# Side-chain changes in a minibinder against a creatinase N-terminal domain

The starting design is a helical, 66-residue minibinder set against a creatinase N-terminal domain-containing protein from Rhodobacterales.

Target sequence: MLENVGTDEASANRLMALRTIIDASGASAACLTEIETIEFYTGLELSGPASDSVLLVTADQASLIVPEAGQIAQQRAASVAIIPQSLGTTWTYIGEMIGPGRTIGVQAGAMDAVSGDALRAGLTPGDVIDLTDAITRQIRALSEPD

Starting design: MKEKLIDAVLEVIEEMNAGENQFENAKKVLRRQYEKMSEEELLETLRAILIYDEEKYEEIIYALEN

A model of the two together, with the target as the first chain:
């Protein structure tokens, strides 16, 4: 069983590194939907490939919006707020959190058309930009042994 | 009753987040969302959050009824 106590500092460092990508791109927030990426930045173990979780990262907050929060509640992640949402309300919630007209960073290759449409409907963004290459390079750099 | 149930759901979510200072904005959004929900929907939400902690769910329901 994986314990998360020692990962709070690691996830905080990884989230700060993600924020440098967000800032450099000009995005106001990133909405990440790829489970392996979410697990990397949060240190959480998400169950199953059918997780419809979204990691929302802004300059001063990080929230994991999850449809089945009860199982995640057994894992401690002090750097990431755990926000329960149903499958149908996730993007509306995010839109309420950040407001319309923002530039939103995503991993375009990891986001299917249905999710992309839901993001645009819920967030009403001014622009959506692709952070895939920057995130891939960062994960590679942070995963390399020194 | 509904307002107390909303408070209970928010408290469970807040405890899950270990008192993270930046939860206040999320709490405001969640409260607006929950105010639009029925008591039945709120009870389903509470049960879903506490699916692995039935004892806490029952404690909360008992407290709300008494």
């Amino acid at each position: 069983m994986l314990e998360n106590v020692g990962t709070d500092e690691a996830s905080a460092n990884r989230l700060m590194a993600l924020r440098t990508i967000i800032d450099a791109s000009g995005a106001s927030a990133a909405c990440l939907t790829e489970i392996e990426t979410i697990e990397f930045y949060t240190g959480l173990e998400l169950s199953g490939p059918a997780s419809d979780s979204v990691l929302l990262v802004t300059a001063d907050q990080a929230s994991l919006i999850v449809p089945e929060a009860g199982q995640i509640a057994q894992q401690r992640a002090a750097s990431v707020a755990i926000i329960p949402q149903s499958l149908g309300t996730t993007w509306t919630y995010i839109g309420e959190m950040i407001g319309p007209g923002r530039t939103i960073g995503v991993q375009a290759g990891a986001m299917d058309a249905v999710s992309g449409d839901a993001l645009r409907a819920g967030l009403t963004p001014g622009d959506v930009i692709d952070l895939t290459d920057a995130i891939t390079r960062q994960i590679r750099a942070l995963s390399e042994p020194d | 009753m509904k307002e107390k149930l909303i408070d209970a759901v928010l408290e469970v979510i807040e405890e899950m987040n270990a008192g993270e200072n930046q939860f206040e904005n999320a709490k405001k959004v969640l409260r607006r969302q929950y105010e639009k929900m029925s008591e039945e929907e709120l009870l389903e939400t509470l049960r879903a959050i506490l699916i692995y902690d039935e004892e806490k769910y029952e404690e909360i329901i008992y407290a709300l009824e008494n």

Binder helix 1 lies along a target strand, with I13 against target P84 and N17 hydrogen-bonded to the backbone of target I82. Helix 2 uses A26, V29 and L30 to cover the target helix bearing Y93, E96 and M97, while I49 of helix 3 also meets target P84. All structures here are computed, and every statement about binding is a prediction from a modeled interface, not a measurement.

## E20N

Binder loop residue E20 only grazes target A78. With asparagine there, predicted affinity is essentially unchanged. N20 rests on target A78 and hydrogen-bonds to the backbone of A78 and V80, but these exposed bonds may merely replace bonds to water. The starting design remains the current lead.

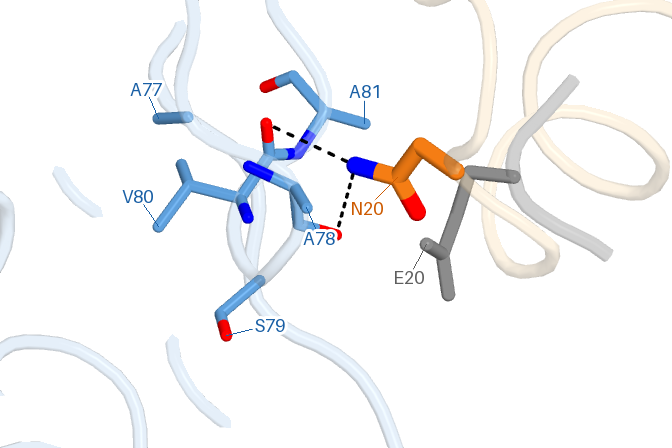
E20N near target A78 and V80, with the old side chain gray, the new one orange and target residues blue. Throughout, dashed lines are the polar contacts of just the one model drawn; a bond that most other predictions lack is treated as absent in the text.

## N17L, V29K and I49Y

Binder N17 touches target A81 and I82, V29 lies against target Y93, E96 and M97, and I49 meets target P84. Changing all three is predicted to diminish binding sharply. No reliable pose emerges. Leucine cannot make the hydrogen bond of N17, one plausible cause among three.

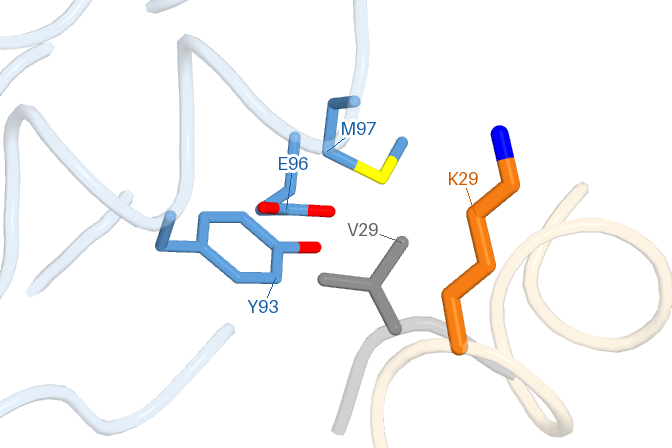
V29K overlaid on the earlier pose, beside target Y93, E96 and M97.

## I13L, Q33H and I49M

Binder I13 and I49 both rest on target P84, and Q33 hydrogen-bonds to target Q85. This design is predicted to bind more weakly. L13 and M49 still reach P84, and H33 keeps the Q85 bond while adding contacts along the target helix. Elsewhere, gains are accompanied by losses, including binder N17's packing on target I82 and F23's on target I83, which may outweigh them.

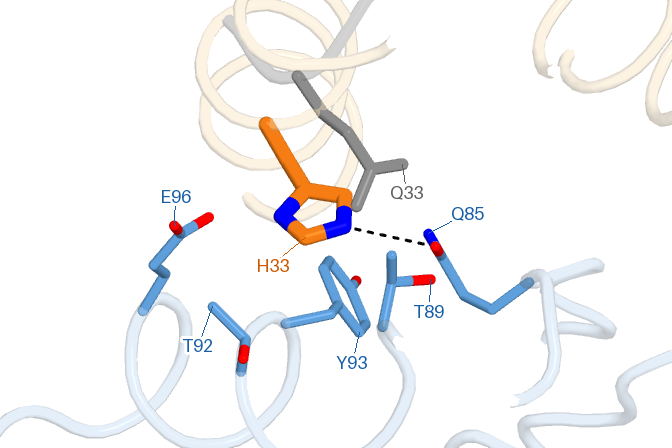
Q33H among target Q85, T89, T92, Y93 and E96.

## Q22L, A26P and Y52D

In binder helix 2, Q22 brushes target Q61 and A26 contacts target M97; Y52, in a loop, lies on target G70 and Q71. Together the changes are expected to enhance affinity, and this design becomes the current lead.

L22 packs against target S79 and V80, and P26 against Q61, I83 and M97. Their backbones hydrogen-bond to target Q61 and Y93, respectively, while D52 has no lasting contact. Burying more nonpolar surface probably helps, although no change is tested alone.

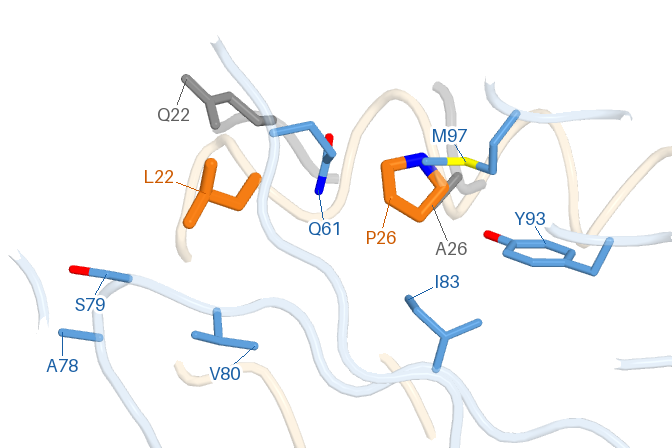
A26P and Q22L with target Q61, S79, V80, I83, Y93 and M97.

## I13L and L30M

Binder I13 sits on target P84, and L30 against target I83 and Y93. Predicted affinity is far lower with this pair, and the binder cannot be placed with confidence. Both changes preserve hydrophobicity, so side-chain shape may matter at one or both sites.

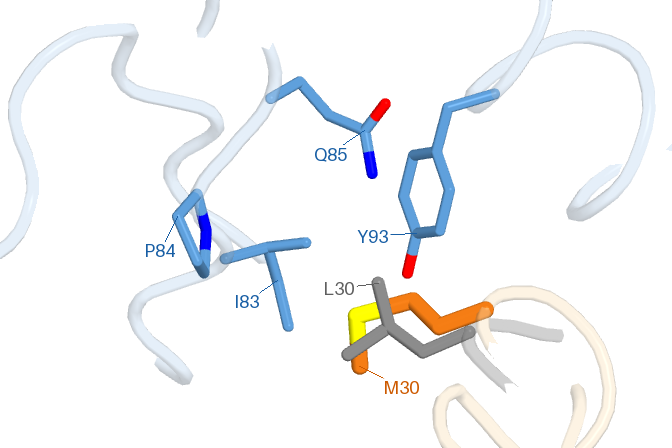
L30M beside target I83 and Y93.

## E20S and T45R

Binder E20 skims target A78, and T45 in helix 3 has no consistent partner. The pair is predicted to boost binding and is carried forward in the current lead. S20 makes no steady contact, whereas R45 forms a salt bridge with target E68. That bridge may contribute, as may removing a negative charge near an acidic target.

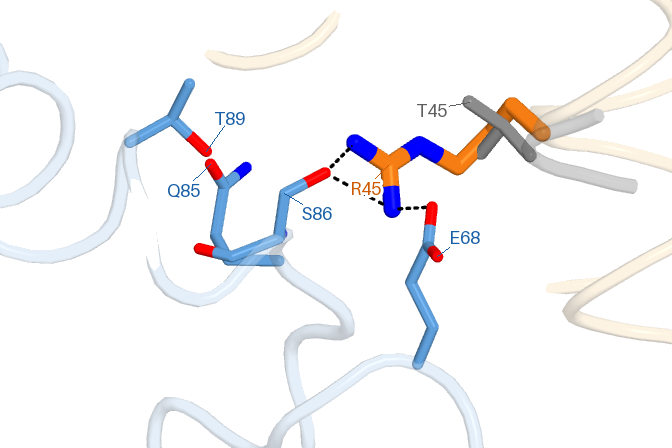
T45R with target E68, Q85, S86 and T89.

## L22N and I49F

Binder L22 covers target S79 and V80, and I49 touches target P84. The resulting design is predicted to bind much more weakly. N22 hydrogen-bonds to target D60 and Q61 but gives up the leucine's packing. F49 reaches target A69 as well as P84, while binder M16 loses target A73 and P84. Lost nonpolar contact and crowding by the ring are both plausible causes.

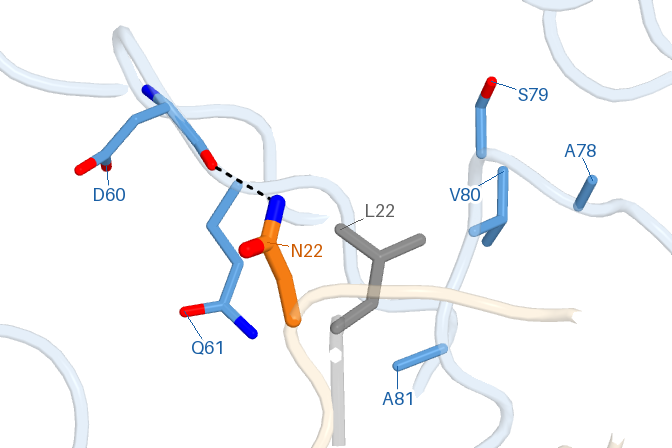
L22N near target D60, Q61, S79 and V80.

## N17I

Binder N17 packs on target A81 and I82 and hydrogen-bonds to the I82 backbone. Isoleucine alone is expected to reduce affinity greatly. The model finds no dependable pose, suggesting that a hydrophobic group cannot stand in for the amide at this strand.

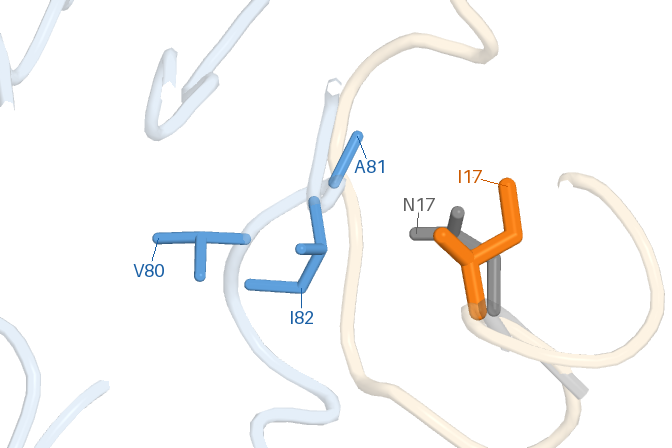
N17I overlaid on the earlier pose, beside target V80, A81 and I82.

## N17D

Aspartate now replaces the same binder asparagine, the partner of the target I82 backbone. Predicted affinity is much lower, again without a credible pose. Aspartate has nearly the same shape but is charged and cannot donate a side-chain hydrogen bond, so the site probably needs a neutral donor.

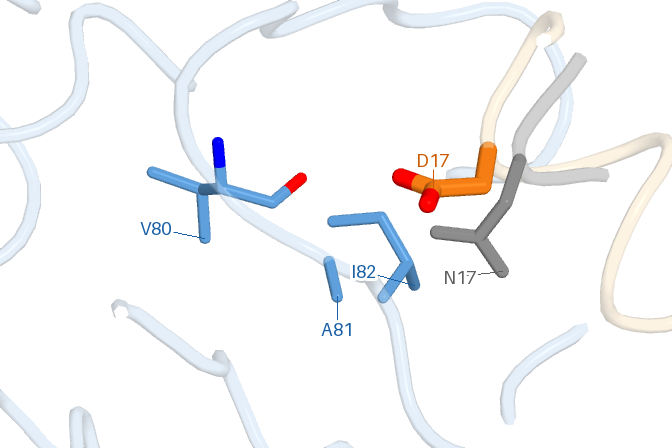
N17D beside target V80, A81 and I82.

## N17W, P26S and V29K

These changes replace binder N17 on the target strand, P26 against target I83, Y93 and M97, and V29 on the target helix. They are predicted to diminish binding severely, and no trustworthy pose results. Losing N17 could suffice, so little can be concluded about S26 or K29.

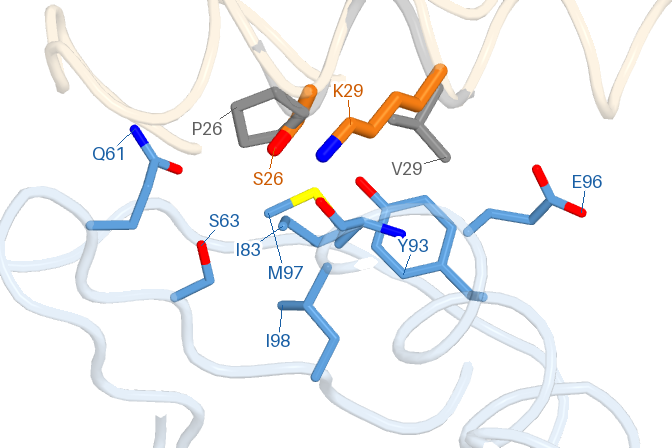
P26S and V29K overlaid on the earlier pose, near target I83, Y93, E96 and M97.

## N25T, L30A and A48S

Binder N25 and A48 lightly touch target Q61 and E68, respectively, while L30 packs on target I83 and Y93. The combination is expected to reduce affinity. T25 and S48 remain marginal, but A30 loses I83 and scarcely reaches Y93. The space left by the leucine is the likeliest explanation.

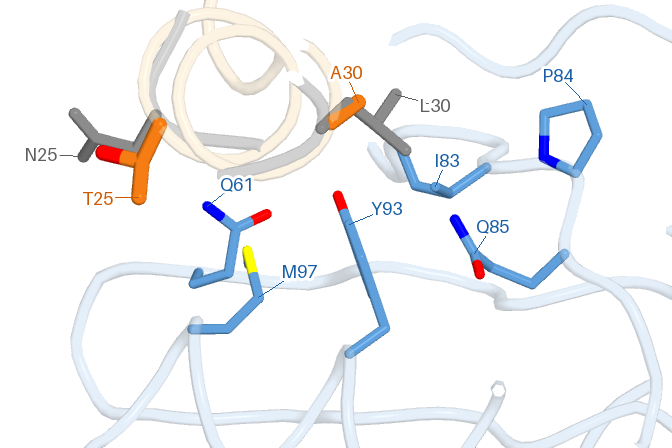
L30A and N25T with target Q61, I83, Y93 and M97.

## V29E

Binder V29 lies against target Y93, E96 and M97. Glutamate leaves predicted affinity about the same, and the current lead stands. E29 keeps those contacts despite the like charge of target E96, perhaps because its methylene groups pack while its carboxylate stays solvated.

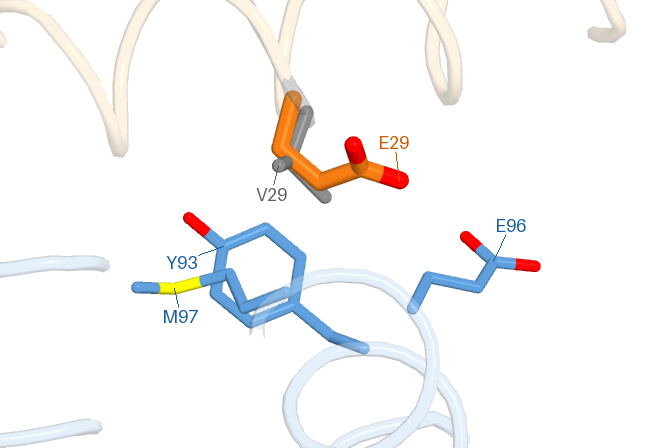
V29E against target Y93, E96 and M97.

## F23I, Q33Y and R45Y

Binder F23 now only grazes target A81 and I82, Q33 bonds to target Q85, and R45 pairs with target E68. Predicted affinity is far lower after these changes. I23 remains peripheral, Y33 packs and hydrogen-bonds around target T92 and Y93, and Y45 moves to target P84. These new contacts may not repay the lost bonds to Q85 and E68.

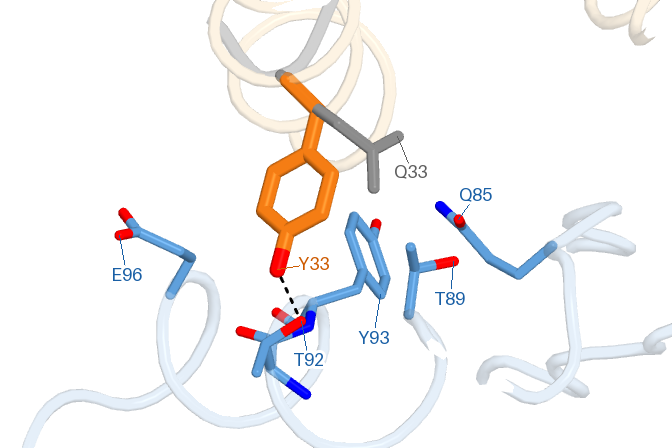
Q33Y among target Q85, T89, T92, Y93 and E96.

## N17S, L22F and V29E

Binder N17 engages target A81 and I82, L22 covers target S79 and V80, and V29 meets the target helix. This design is predicted to bind far more weakly. S17 keeps the hydrogen bond to I82 but loses the packing, and F22 leaves V80 for target D60 and Q61 while retaining S79. E29 still touches target Y93 and M97. Since V29E alone is neutral, poorer fit at 17 or 22 is the likelier cause.

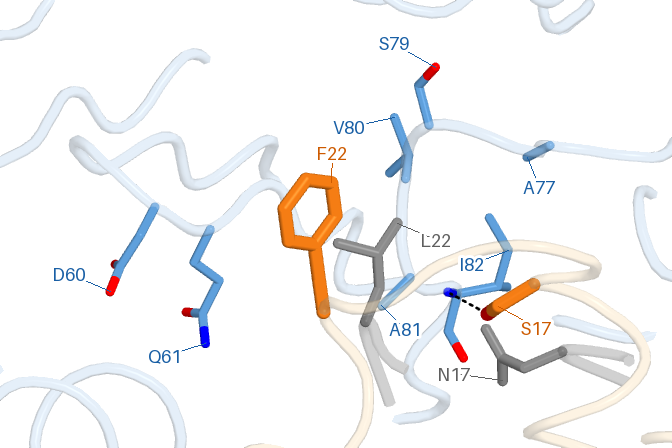
L22F and N17S near target D60, Q61, S79, V80, A81 and I82.

## N21A

Binder N21, at the start of helix 2, has no steady target contact. Alanine is predicted to boost binding, making this design the current lead. A21 has no partner either, so contacts do not explain the gain. Alanine's preference for helices might steady the segment carrying L22 and P26.

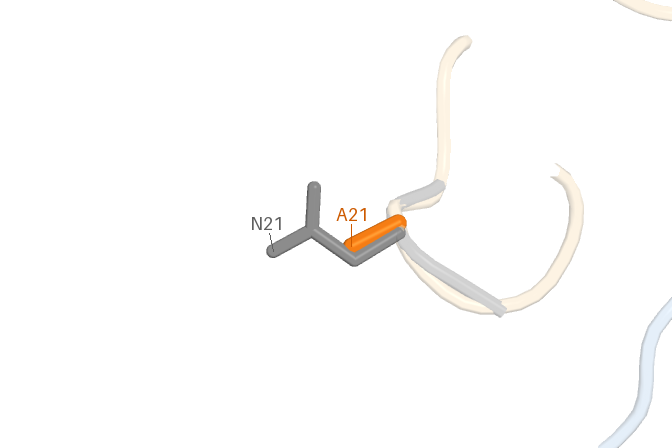
N21A, with no target residue close enough to be drawn.

## M16E and F23L

Binder M16 rests on target P84, and F23 lies just within reach of target A81 and I82. The two changes are expected to reduce affinity substantially. E16 leaves P84 and only brushes target A73, while L23 packs on target Q61. A carboxylate is probably a poor substitute for methionine against the proline ring, though L23 may share responsibility.

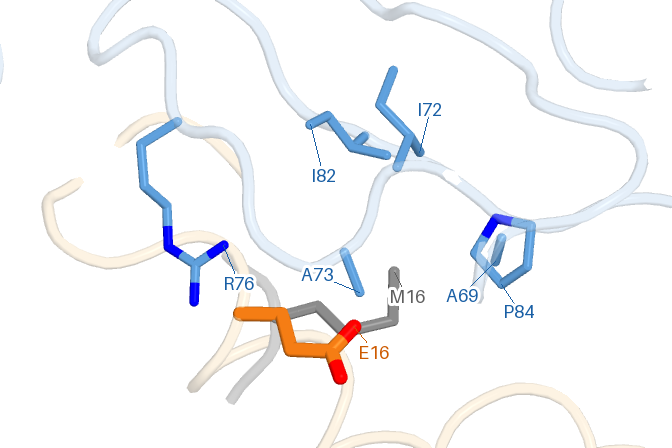
M16E near target A73, I82 and P84.

## F23M and Q33I

Binder F23 makes slight contact with the target strand, and Q33 hydrogen-bonds to target Q85. For this design, predicted affinity is much lower. M23 skims target D60 and Q61, and I33 trades the Q85 bond for packing on target T89, Y93 and T92. Despite some gains elsewhere, binder P26 also loses its backbone bond to Y93, suggesting that helix 2 sits less well.

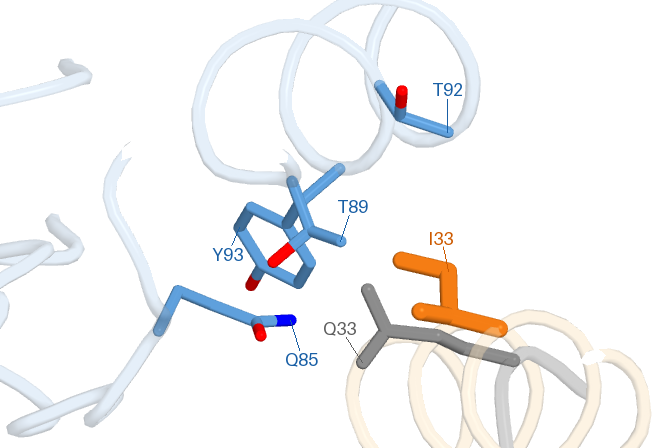
Q33I with target Q85, T89, T92 and Y93.

## L30F, R32F and Q33F

In binder helix 2, L30 contacts target I83 and Y93, R32 barely reaches target E96, and Q33 bonds to target Q85. Three phenylalanines are predicted to diminish binding greatly. No convincing pose is found; the rings may crowd the interface, and none can replace the glutamine's hydrogen bond.

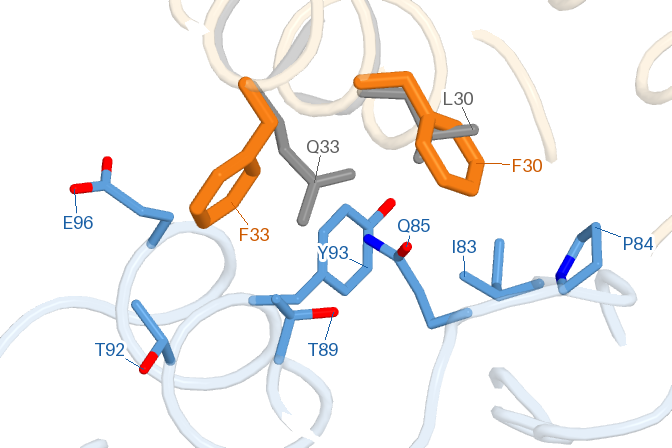
L30F and Q33F with target I83, Q85, T89 and Y93.

## S20G, L22H and P26A

Binder S20 has no steady partner, while L22 and P26 together span target Q61, S79, V80, I83, Y93 and M97. The altered design is predicted to bind much more weakly. G20 and H22 make no lasting contact, and A26 retains only I83. Losing most of this patch probably accounts for the decline, although glycine may also loosen the loop.

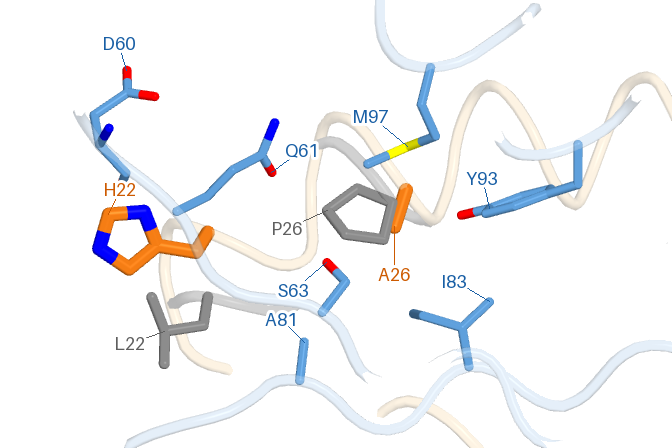
P26A and L22H near target Q61, I83, Y93 and M97.

## The resulting design

The best design overall carries E20S, N21A, Q22L, A26P, T45R and Y52D.

Final sequence: MKEKLIDAVLEVIEEMNAGSALFENPKKVLRRQYEKMSEEELLERLRAILIDDEEKYEEIIYALEN

Its predicted affinity is far higher than that of the starting design, and its interface is modeled with confidence. The salt bridge from binder R45 to target E68 is not among its steady contacts, so that interaction is uncertain.

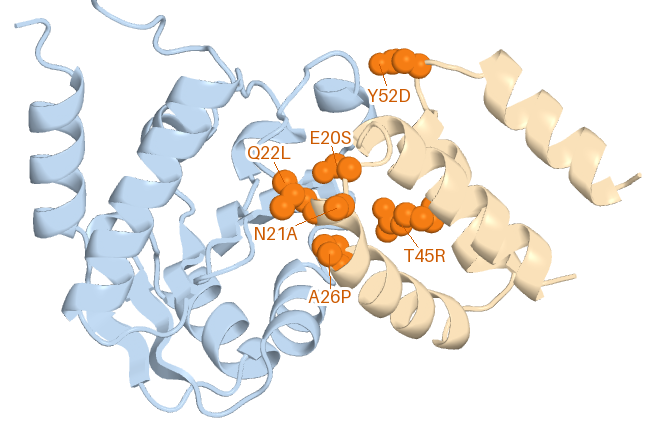
The final complex, with the target pale blue, the binder pale orange and side chains that differ from the start as orange spheres.

## What this target wants from a binder

The predictions favor asparagine at binder position 17, where it both packs on the target strand and hydrogen-bonds to the I82 backbone. Around it they favor nonpolar side chains of fitting size: I13, M16 and I49 on target P84, L22 on target S79 and V80, P26 on target Q61, I83 and M97, and L30 on target I83 and Y93. Binder Q33 supplies a hydrogen bond to target Q85. Apart from N17, these preferences rest on changes made in groups.

Binder position 29 tolerates valine or glutamate, position 20 needs no target contact, and alanine is favored over asparagine at 21. The predictions argue against replacing N17, shrinking L30, or putting polar groups at 16 and 22. They also caution against adding aromatic bulk or disturbing F23, since every design that does so has lower predicted affinity, even when it gains new contacts.